# An antibody Fv against a fungal NAD(P)-binding protein

A valine in one of the target's strands offered its backbone to the starting antibody, which hydrogen-bonded to it from two positions in CDR-H3. The target was an NAD(P)-binding protein from Agaricomycetes, possibly just one domain of it.

Target sequence: MASPNLAIPSLFNVKGKIVLVTGGSSGIGKMIAGGFAQNGAKVYIASRKESQLKEAVAELSKDATGSVHYIVANVGVSTFL

Starting Fv: VH: QVQLVQSGAEVKKPGSSVKVSCKASGGTYDINVFSWVRQAPGQGLEWMGWILSVFGIPNYAQKFQGRVIITADESSNTAYMELNSLKSEDTAVYYCAKAMNSTGGDSINLYNPALDIWGQGTMVTVSS VL: DIVLTQTPLSLPVSLGDQASISCRSSQSVVDDDGNNYPHWYLQKPGQSPKLLIYKTSERASGVPDRFSGSGSGTDFTLKISRVEAEDLGVYFCSQVDSDYNVTFGAGTKLELK

Here is the predicted structure of the unmutated complex.
Amino acid sequence: MASPNLAIPSLFNVKGKIVLVTGGSSGIGKMIAGGFAQNGAKVYIASRKESQLKEAVAELSKDATGSVHYIVANVGVSTFL
Amino acid sequence: QVQLVQSGAEVKKPGSSVKVSCKASGGTYDINVFSWVRQAPGQGLEWMGWILSVFGIPNYAQKFQGRVIITADESSNTAYMELNSLKSEDTAVYYCAKAMNSTGGDSINLYNPALDIWGQGTMVTVSS
Amino acid sequence: DIVLTQTPLSLPVSLGDQASISCRSSQSVVDDDGNNYPHWYLQKPGQSPKLLIYKTSERASGVPDRFSGSGSGTDFTLKISRVEAEDLGVYFCSQVDSDYNVTFGAGTKLELK
């Protein structure tokens, strides 16, 4: 099976948008952050552990057409969105 | 170099409101946290809250919850602090301060905002 | 619910003295990576506070090496190896709790004699 295309159609274009993804250093949040970053968004991932955020930023930045940065925070998901 | 310039001194009556502005210049980063800290005459420093300005997300000290509104205008790089229902004990110098970003400037740690750039302060006097 | 207790509240010194200021936190606040986060500020008379030391021991830009910070757990110390006239003022420690609330100590006034 071919990998799914994560590019967003022109009606839902995130290029140039600033996006916050809570829990984006691992799991589903990291995949979502990667998707936005590969589609030209400036992505901030947020979690409690700076060391994990630094690793995730480095990994996600390899394929990004936008950018990936981090916020160290004790995030409840709904508090930031 | 980043500089924070605050609006001028104000004299207010009890029960009124004050809104202090804090304009950042000199090449701030895309992600910024601005804190508001006040100091009553002869007293120590009292934190009021901060704003993560790019997302418009404030955090308020419990003492000021319900009386303070902190906002930001990203287009003008300006943060605002509004304090309502003023009392004489609100007479103080009000500072804005910018949190230090992580190395490289593109990231920030909200657990540990060291306030590395301070505005000049705005004296707010509340009297009859 | 963090309380920062600074001692002493007033510290009279002669120029050239070594000075030591204590900040005790009611709770140990360590991030998930094990780092302690108290900061120190100096407010000179008539001026805004300025960041002096961050993350317990890191000197802010332009801060002379006669200033040093140390400590762990709940006990933190700022030392000045040789006090100069420009060092006079009020020293505040600060820390952040898990709800992002910033707390300042009451301050230590460093003053002559």
């Amino acid at each position: 099976m071919a990998s799914p295309n994560l590019a967003i159609p022109s009606l839902f274009n995130v290029k140039g948008k600033i996006v916050l993804v809570t829990g984006g250093s691992s799991g589903i949040g990291k995949m979502i952050a990667g998707g936005f970053a590969q589609n030209g968004a400036k992505v901030y991932i947020a979690s409690r552990k700076e060391s994990q955020l630094k690793e995730a930023v480095a990994e996600l930045s390899k394929d990004a057409t936008g950018s990936v940065h981090y916020i160290v925070a004790n995030v409840g998901v709904s508090t930031f969105l | 170099q980043v500089q924070l310039v605050q609006s001028g001194a104000e004299v207010k009556k009890p029960g009124s409101s004050v809104k202090v502005s804090c304009k950042a210049s000199g090449g701030t980063y895309d992600i910024n946290v601005f804190s508001w800290v006040r100091q009553a005459p002869g007293q120590g420093l009292e934190w009021m809250g901060w704003i993560l300005s790019v997302f418009g997300i404030p955090n308020y000290a419990q003492k000021f919850q319900g009386r303070v509104i902190i906002t930001a205008d990203e287009s003008s790089n300006t943060a605002y602090m509004e304090l309502n229902s003023l009392k004489s004990e609100d007479t103080a110098v009000y500072y804005c301060a910018k949190a230090m970003n992580s190395t490289g400037g593109d990231s920030i740690n909200l657990y540990n905002p060291a306030l590395d750039i301070w505005g000049q302060g705005t004296m707010v006097t509340v009297s009859s | 619910d963090i309380v920062l207790t600074q001692t002493p509240l007033s510290l009279p010194v002669s120029l050239g003295d070594q000075a030591s200021i204590s900040c005790r936190s009611s709770q140990s606040v360590v991030d998930d990576d094990g780092n302690n986060y108290p900061h120190w500020y100096l407010q000179k008379p008539g001026q805004s506070p300025k960041l002096l030391i961050y993350k317990t021991s890191e000197r802010a830009s332009g801060v002379p090496d006669r200033f040093s910070g140390s400590g762990s757990g709940t006990d933190f110390t700022l030392k000045i190896s040789r006090v100069e006239a420009e060092d006079l003022g009020v020293y505040f420690c600060s820390q952040v709790d898990s709800d992002y609330n910033v707390t300042f100590g009451a301050g230590t006034k460093l003053e002559l004699k």

That valine was V72. Nearby, CDR-H1 and CDR-H2 covered I18, L20, Y44, I71 and F80, while the light chain met R48 to S51 and N74. Antibody residues are marked HC (heavy chain) or LC (light chain), and unmarked residues are the target's. Numbering runs sequentially along each chain, not by an antibody scheme.

All structures and outcomes here were computed, and none was measured. Each candidate was built on the best design so far and compared with it.

## Candidate 1

HC I31W, HC D106Y and HC N109M were predicted to destabilize the complex strongly. The original side chains had rested on Y44 and I71, on H69, and on V72, respectively. With all three enlarged, no reliable pose emerged, so crowding was only a guess.

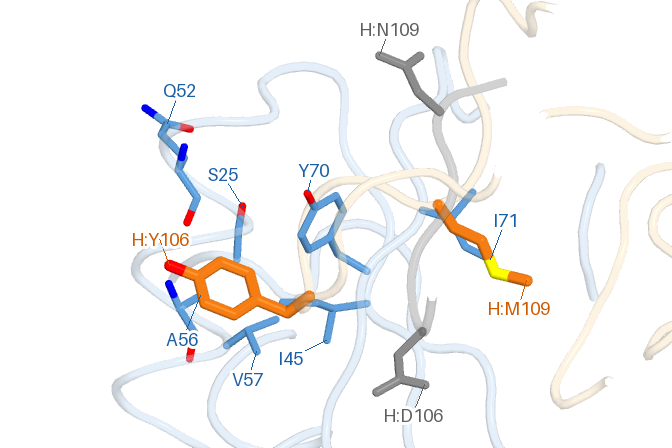
HC D106Y and HC N109M overlaid on the earlier pose near Y70 and I71, with old side chains gray, new ones orange and target residues blue. Only one of the repeated predictions is pictured each time, with dashes for its possible hydrogen bonds; a bond that most other predictions lack is treated as absent in the text.

## Candidate 2

Together, HC I31L, HC N59V, HC D106G and LC Y100H were predicted to stabilize the complex, and all were carried forward. HC L31 still covered Y44 and I71, HC V59 gained a contact with T79, and HC G106 only grazed H69. LC H100 preserved the tyrosine's packing and its hydrogen bond to the N74 backbone. No single change could be credited.

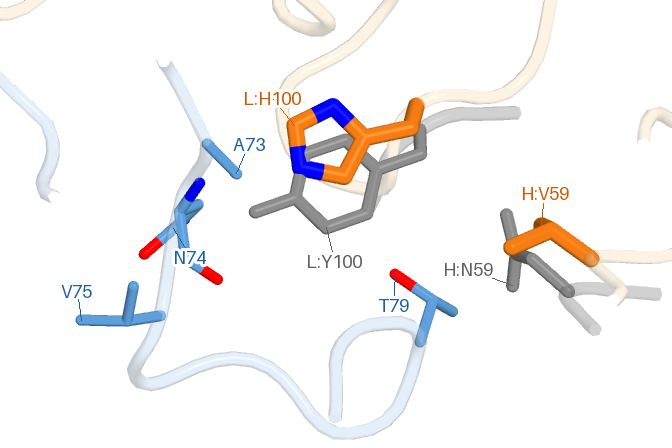
LC Y100H and HC N59V with A73, N74 and T79.

## Candidate 3

The prediction for HC L52R, HC V54M and LC D99S was a less stable complex. HC R52 reached F80, HC M54 added Y44 to its contact with I18, and LC S99 hydrogen-bonded to T79. However, LC S98 lost a hydrogen bond to N74 and LC H100 stopped packing there, which may have outweighed the gains.

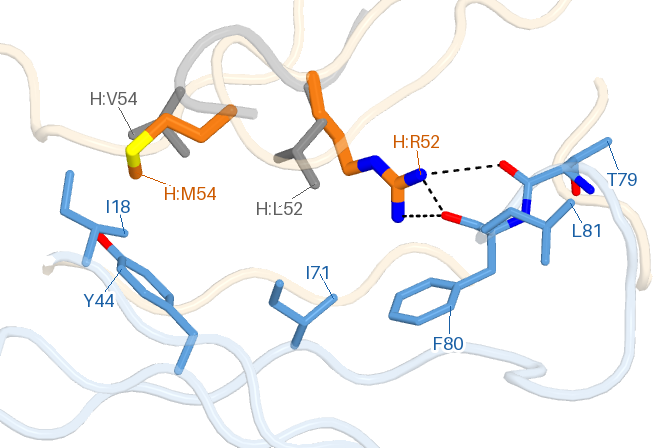
HC L52R and HC V54M with I18, Y44 and F80.

## Candidate 4

Combining HC L31F, HC I108W, HC L110I and LC H100T was predicted to destabilize the complex greatly. The pose shifted, although CDR-H3 kept its backbone pairing. HC F31 lost Y44, HC W108 lost I71, HC I110 lost F80, and LC T100 lost its bond to N74. Side-chain shape seemed to matter even with the pairing intact.

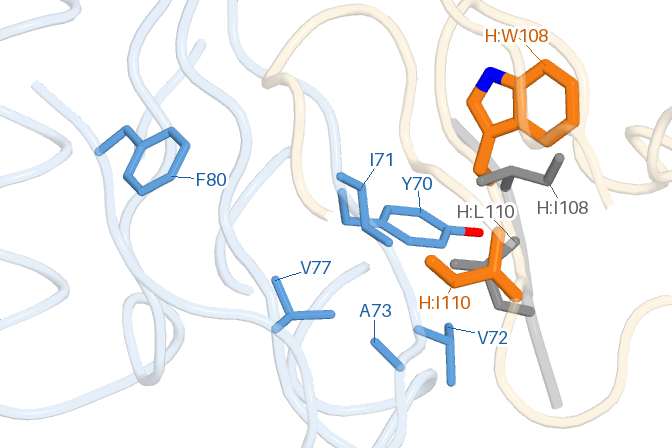
HC L110I and HC I108W with I71, V72 and F80.

## Candidate 5

On its own, LC H100N was predicted to destabilize the complex. Histidine had lain against A73 and N74 and bonded to the N74 backbone, whereas asparagine merely brushed F80. The position probably needed a ring's reach and flat surface as well as a polar group.

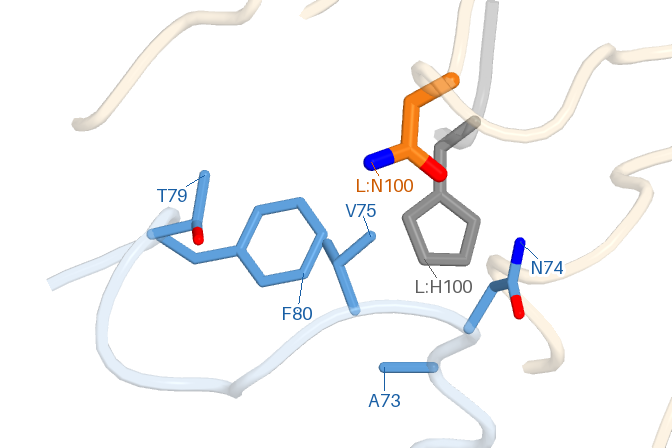
LC H100N with A73, N74 and F80.

## Candidate 6

HC P58V, in CDR-H2, was predicted to stabilize the complex and was kept. Proline had made no lasting contact, and valine hardly reached T79. The benefit was probably indirect: removing proline's backbone constraint may have let the loop settle, as HC I57 regained a contact with F80. HC Y111 also recovered its bond to the N74 backbone.

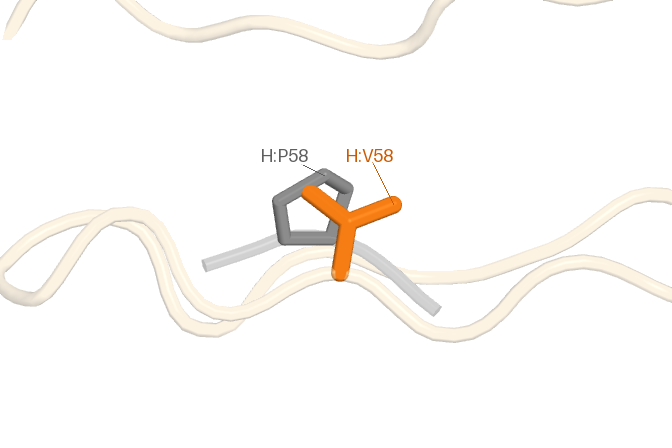
HC P58V, with no target residue close enough to draw.

## Candidate 7

With LC Y37S, predicted stability was essentially unchanged, and the change was not kept. Neither side chain held a contact with the target from this CDR-L1 position.

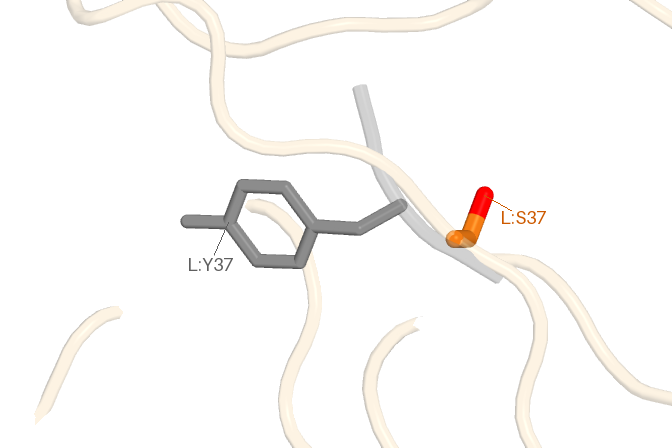
LC Y37S, with no target residue near enough to show.

## Candidate 8

HC L52I, HC V59N and HC P113L were predicted to stabilize the complex, giving a new best design so far. HC I52 packed against F80, where leucine had only skimmed I71. The restored HC N59 eased away from T79, and HC L113 made no steady contact. Hydrophobic packing on F80 was a plausible, unisolated cause, and the gain came despite HC D30 losing its salt bridge with K42.

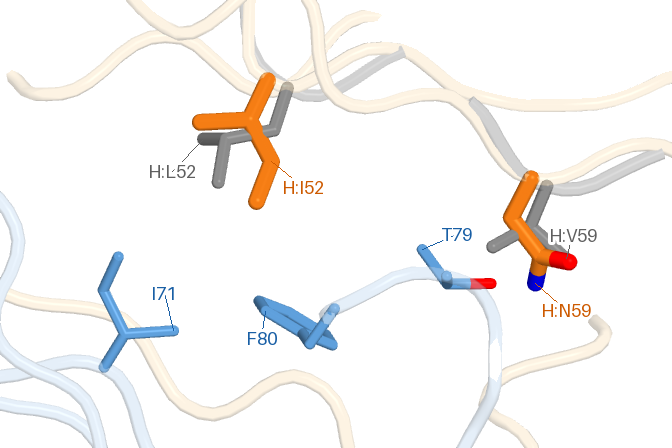
HC L52I and HC V59N with I71, T79 and F80.

## Candidate 9

A large predicted destabilization followed HC Y29T, HC N109M and LC D33R. HC T29 drew clear of the target. HC M109 could not make the asparagine's hydrogen bond to E50, and LC R33 traded a hydrogen bond to S51 for a salt bridge with E50. Pairing opposite charges apparently did not compensate.

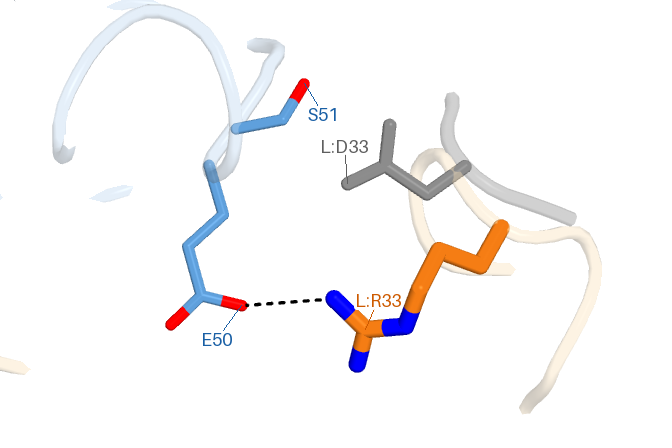
LC D33R with E50 and S51.

## Candidate 10

HC Y29L, HC F55I and HC S107T were predicted to destabilize the complex. HC L29 sat away from the target. Phenylalanine had spanned I18, V19, L20 and Y44, but the smaller HC I55 covered only the last two. HC T107 lost the serine's bond to the Y70 backbone. Either loss could have contributed.

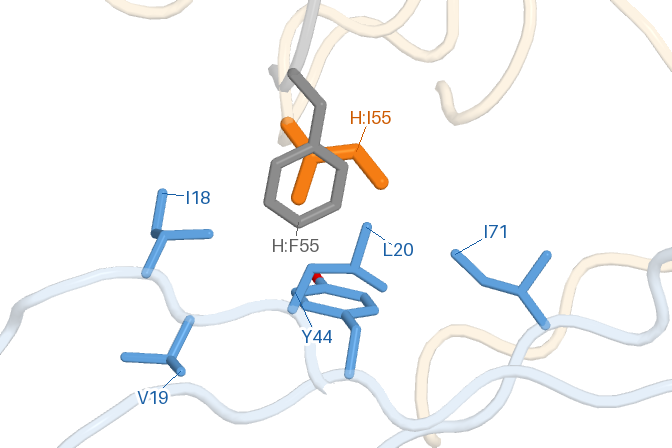
HC F55I with I18, V19, L20 and Y44.

## Candidate 11

HC G106S, LC S98T and LC D99E left predicted stability about level and were not adopted. HC S106 packed on Y44 and H69, LC T98 gained a backbone hydrogen bond with N74, and LC E99 remained peripheral. These added contacts brought no net benefit.

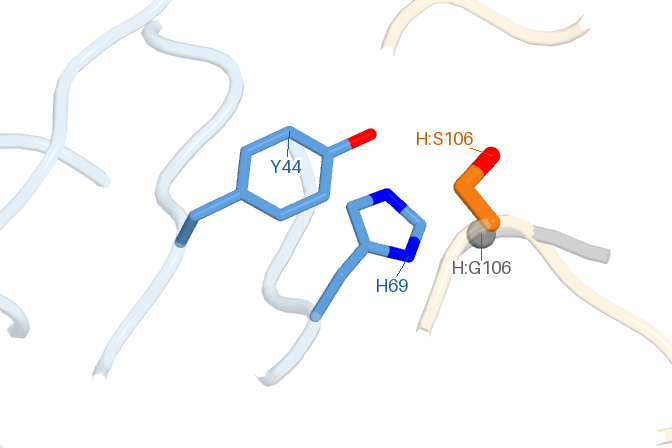
HC G106S with Y44 and H69.

## Candidate 12

The set HC I108L, HC L110A, HC Y111W and LC D32S was predicted to destabilize the complex sharply. HC L108 kept the old contacts, but HC A110 was too short for I71 and F80, and HC W111 lost A73 and N74. LC S32 replaced a salt bridge with R48 by a bond to its backbone. Several supports thus went at once.

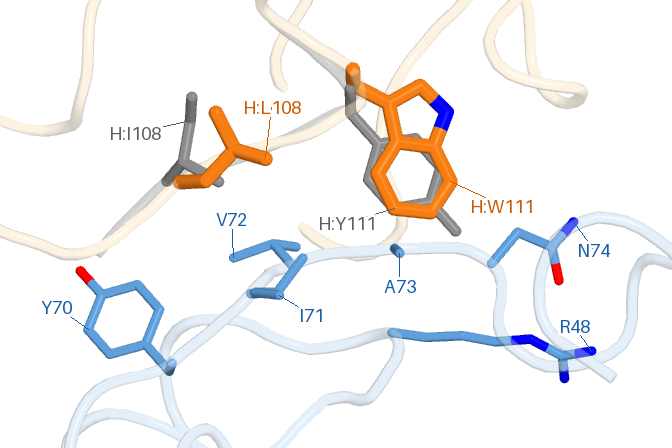
HC Y111W and HC I108L with I71, V72, A73 and N74.

## Candidate 13

Predicted stability fell steeply with HC L31R, HC S107T and HC N109H. HC R31 gave up packing on Y44 and I71 and put a positive charge near K42, a likely repulsion. HC T107 again missed the Y70 backbone, while HC H109 retained the bond to E50.

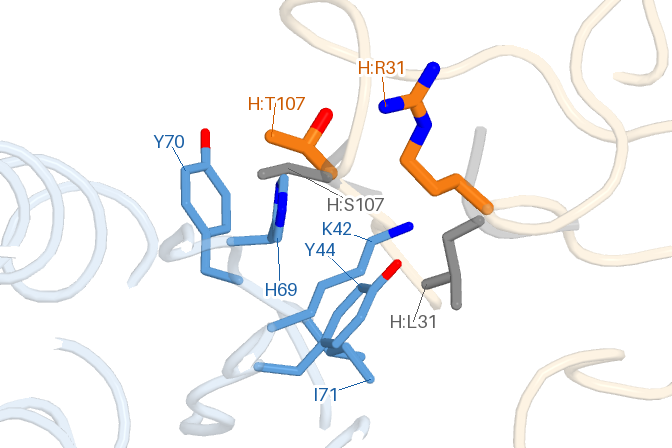
HC L31R and HC S107T with K42, Y44, Y70 and I71.

## Candidate 14

HC N109Y alone was predicted to destabilize the complex strongly. Tyrosine still touched V72 but lost the hydrogen bond to E50, and LC D33 lost its bond to S51. The bulky ring probably disturbed this polar corner.

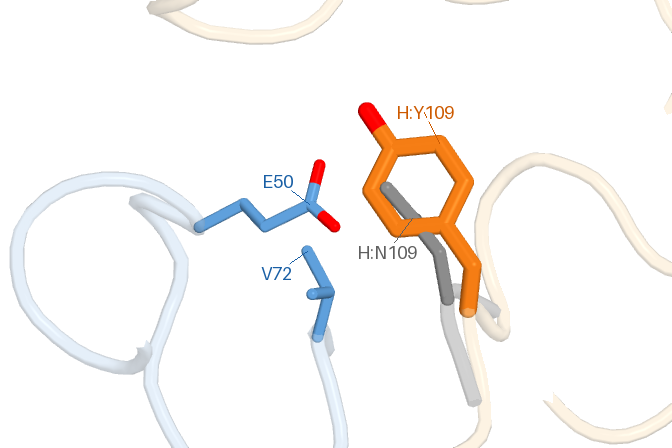
HC N109Y with E50 and V72.

## Candidate 15

For HC G106S, HC N109R and HC Y111W, the complex was predicted to be less stable. HC S106 hydrogen-bonded to H69, and HC R109 formed a salt bridge with E50. HC W111, however, lost V72 and the bond to the N74 backbone. Tryptophan lacks tyrosine's hydroxyl, which may explain why it missed that bond both times.

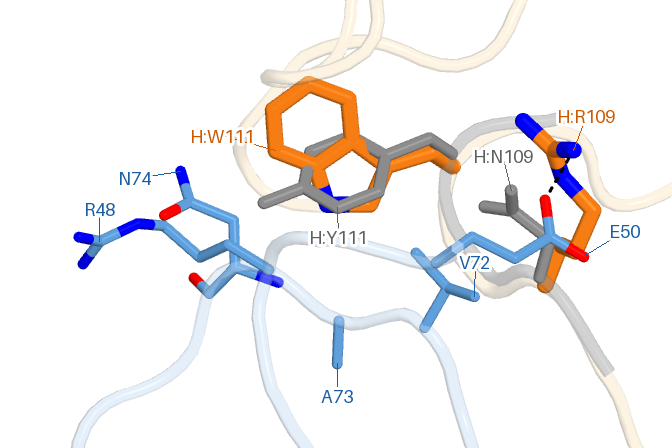
HC Y111W and HC N109R with E50, V72 and N74.

## Candidate 16

HC L31I, HC V54T, HC G106E and LC H100Y were predicted to destabilize the complex. The first two kept their contacts, and HC E106 added a salt bridge with K42 and a hydrogen bond to Y44. LC Y100 still bonded to the N74 backbone, but both it and HC Y111 stopped packing on N74, a possible cost.

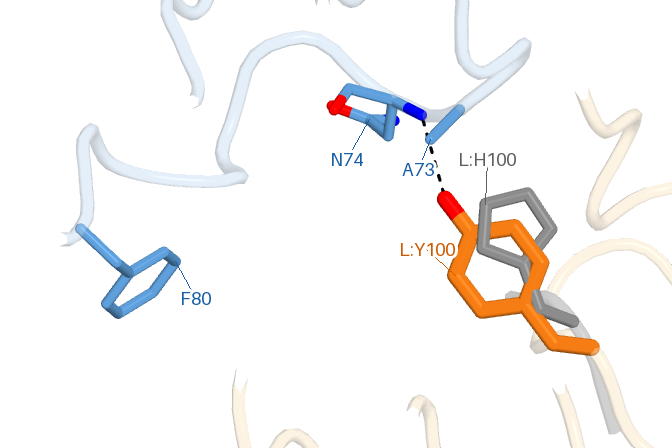
LC H100Y with A73, N74 and F80.

## Candidate 17

Joining HC Y29S, HC S102D, HC L110G and LC Y37S was predicted to destabilize the complex severely. Neither new serine held a target contact. HC D102 placed a negative charge near E50, and HC G110 kept its backbone bond with V72 but lost all packing on I71, A73 and F80. These two were the likelier causes.

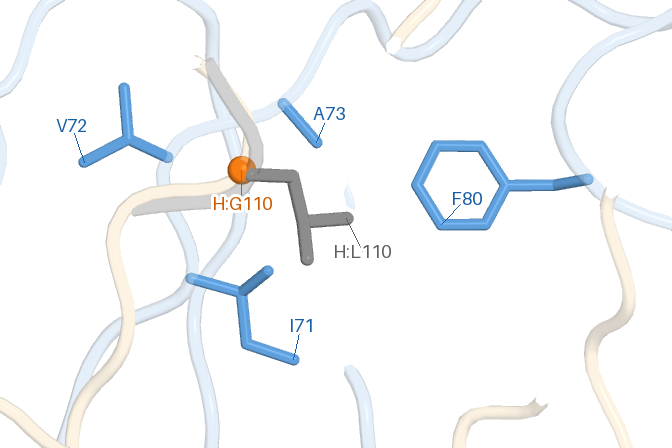
HC L110G with I71, V72, A73 and F80.

## Candidate 18

By itself, HC Y29S made no appreciable difference to predicted stability and was not kept. Tyrosine had only grazed K42 and Y44, and serine held no contact. This suggested that the previous candidate's loss arose from its other changes.

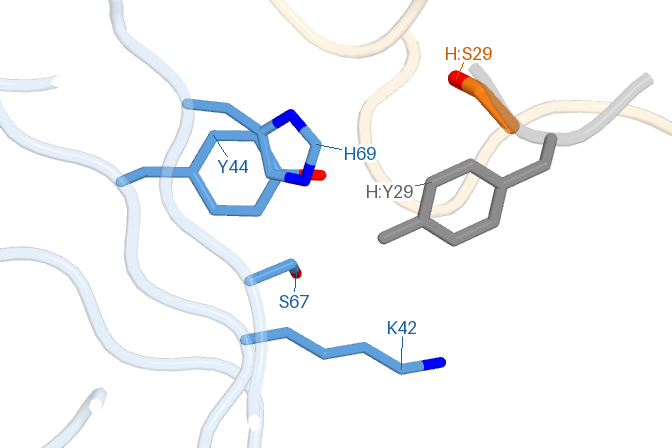
HC Y29S with K42 and Y44.

## What the predictions favor

Candidate 8 was the best design overall, with a confidently modelled interface and a complex predicted to be far more stable than the starting one. It carried HC I31L, HC L52I, HC P58V, HC D106G, HC P113L and LC Y100H.

Final Fv: VH: QVQLVQSGAEVKKPGSSVKVSCKASGGTYDLNVFSWVRQAPGQGLEWMGWIISVFGIVNYAQKFQGRVIITADESSNTAYMELNSLKSEDTAVYYCAKAMNSTGGGSINLYNLALDIWGQGTMVTVSS VL: DIVLTQTPLSLPVSLGDQASISCRSSQSVVDDDGNNYPHWYLQKPGQSPKLLIYKTSERASGVPDRFSGSGSGTDFTLKISRVEAEDLGVYFCSQVDSDHNVTFGAGTKLELK

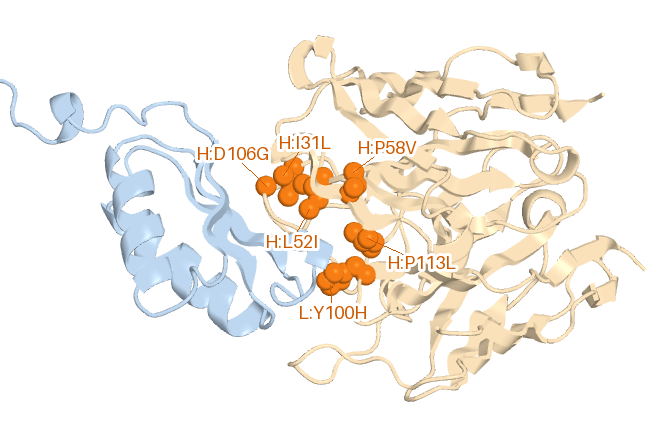
The final complex, with the target pale blue, the binder pale orange and side chains differing from the start as orange spheres.

The predictions favored CDR-H3 pairing with the backbone of Y70 and V72, supported by well-fitted hydrophobic side chains: HC I108 on I71, and HC L110 across I71, A73 and F80. Around these lay aliphatic HC L31 on Y44 and I71, aromatic HC F55 over I18 to L20, and HC I52 and HC I57 on F80, with valine preferred to proline at HC 58.

The favored polar contacts came from small HC S107 at the Y70 backbone, compact HC N109 at E50, and the rings of HC Y111 and LC H100 at the N74 backbone. LC D32 and LC D33 met R48 and S51.

The predictions argued against enlarging HC 109 or putting asparagine at LC 100, the losses tested singly. From grouped changes, they also cautioned against shrinking or reshaping HC 110, bulk or positive charge at HC 31, and added negative charge beside E50. New salt bridges to K42 or E50 never accompanied a predicted improvement.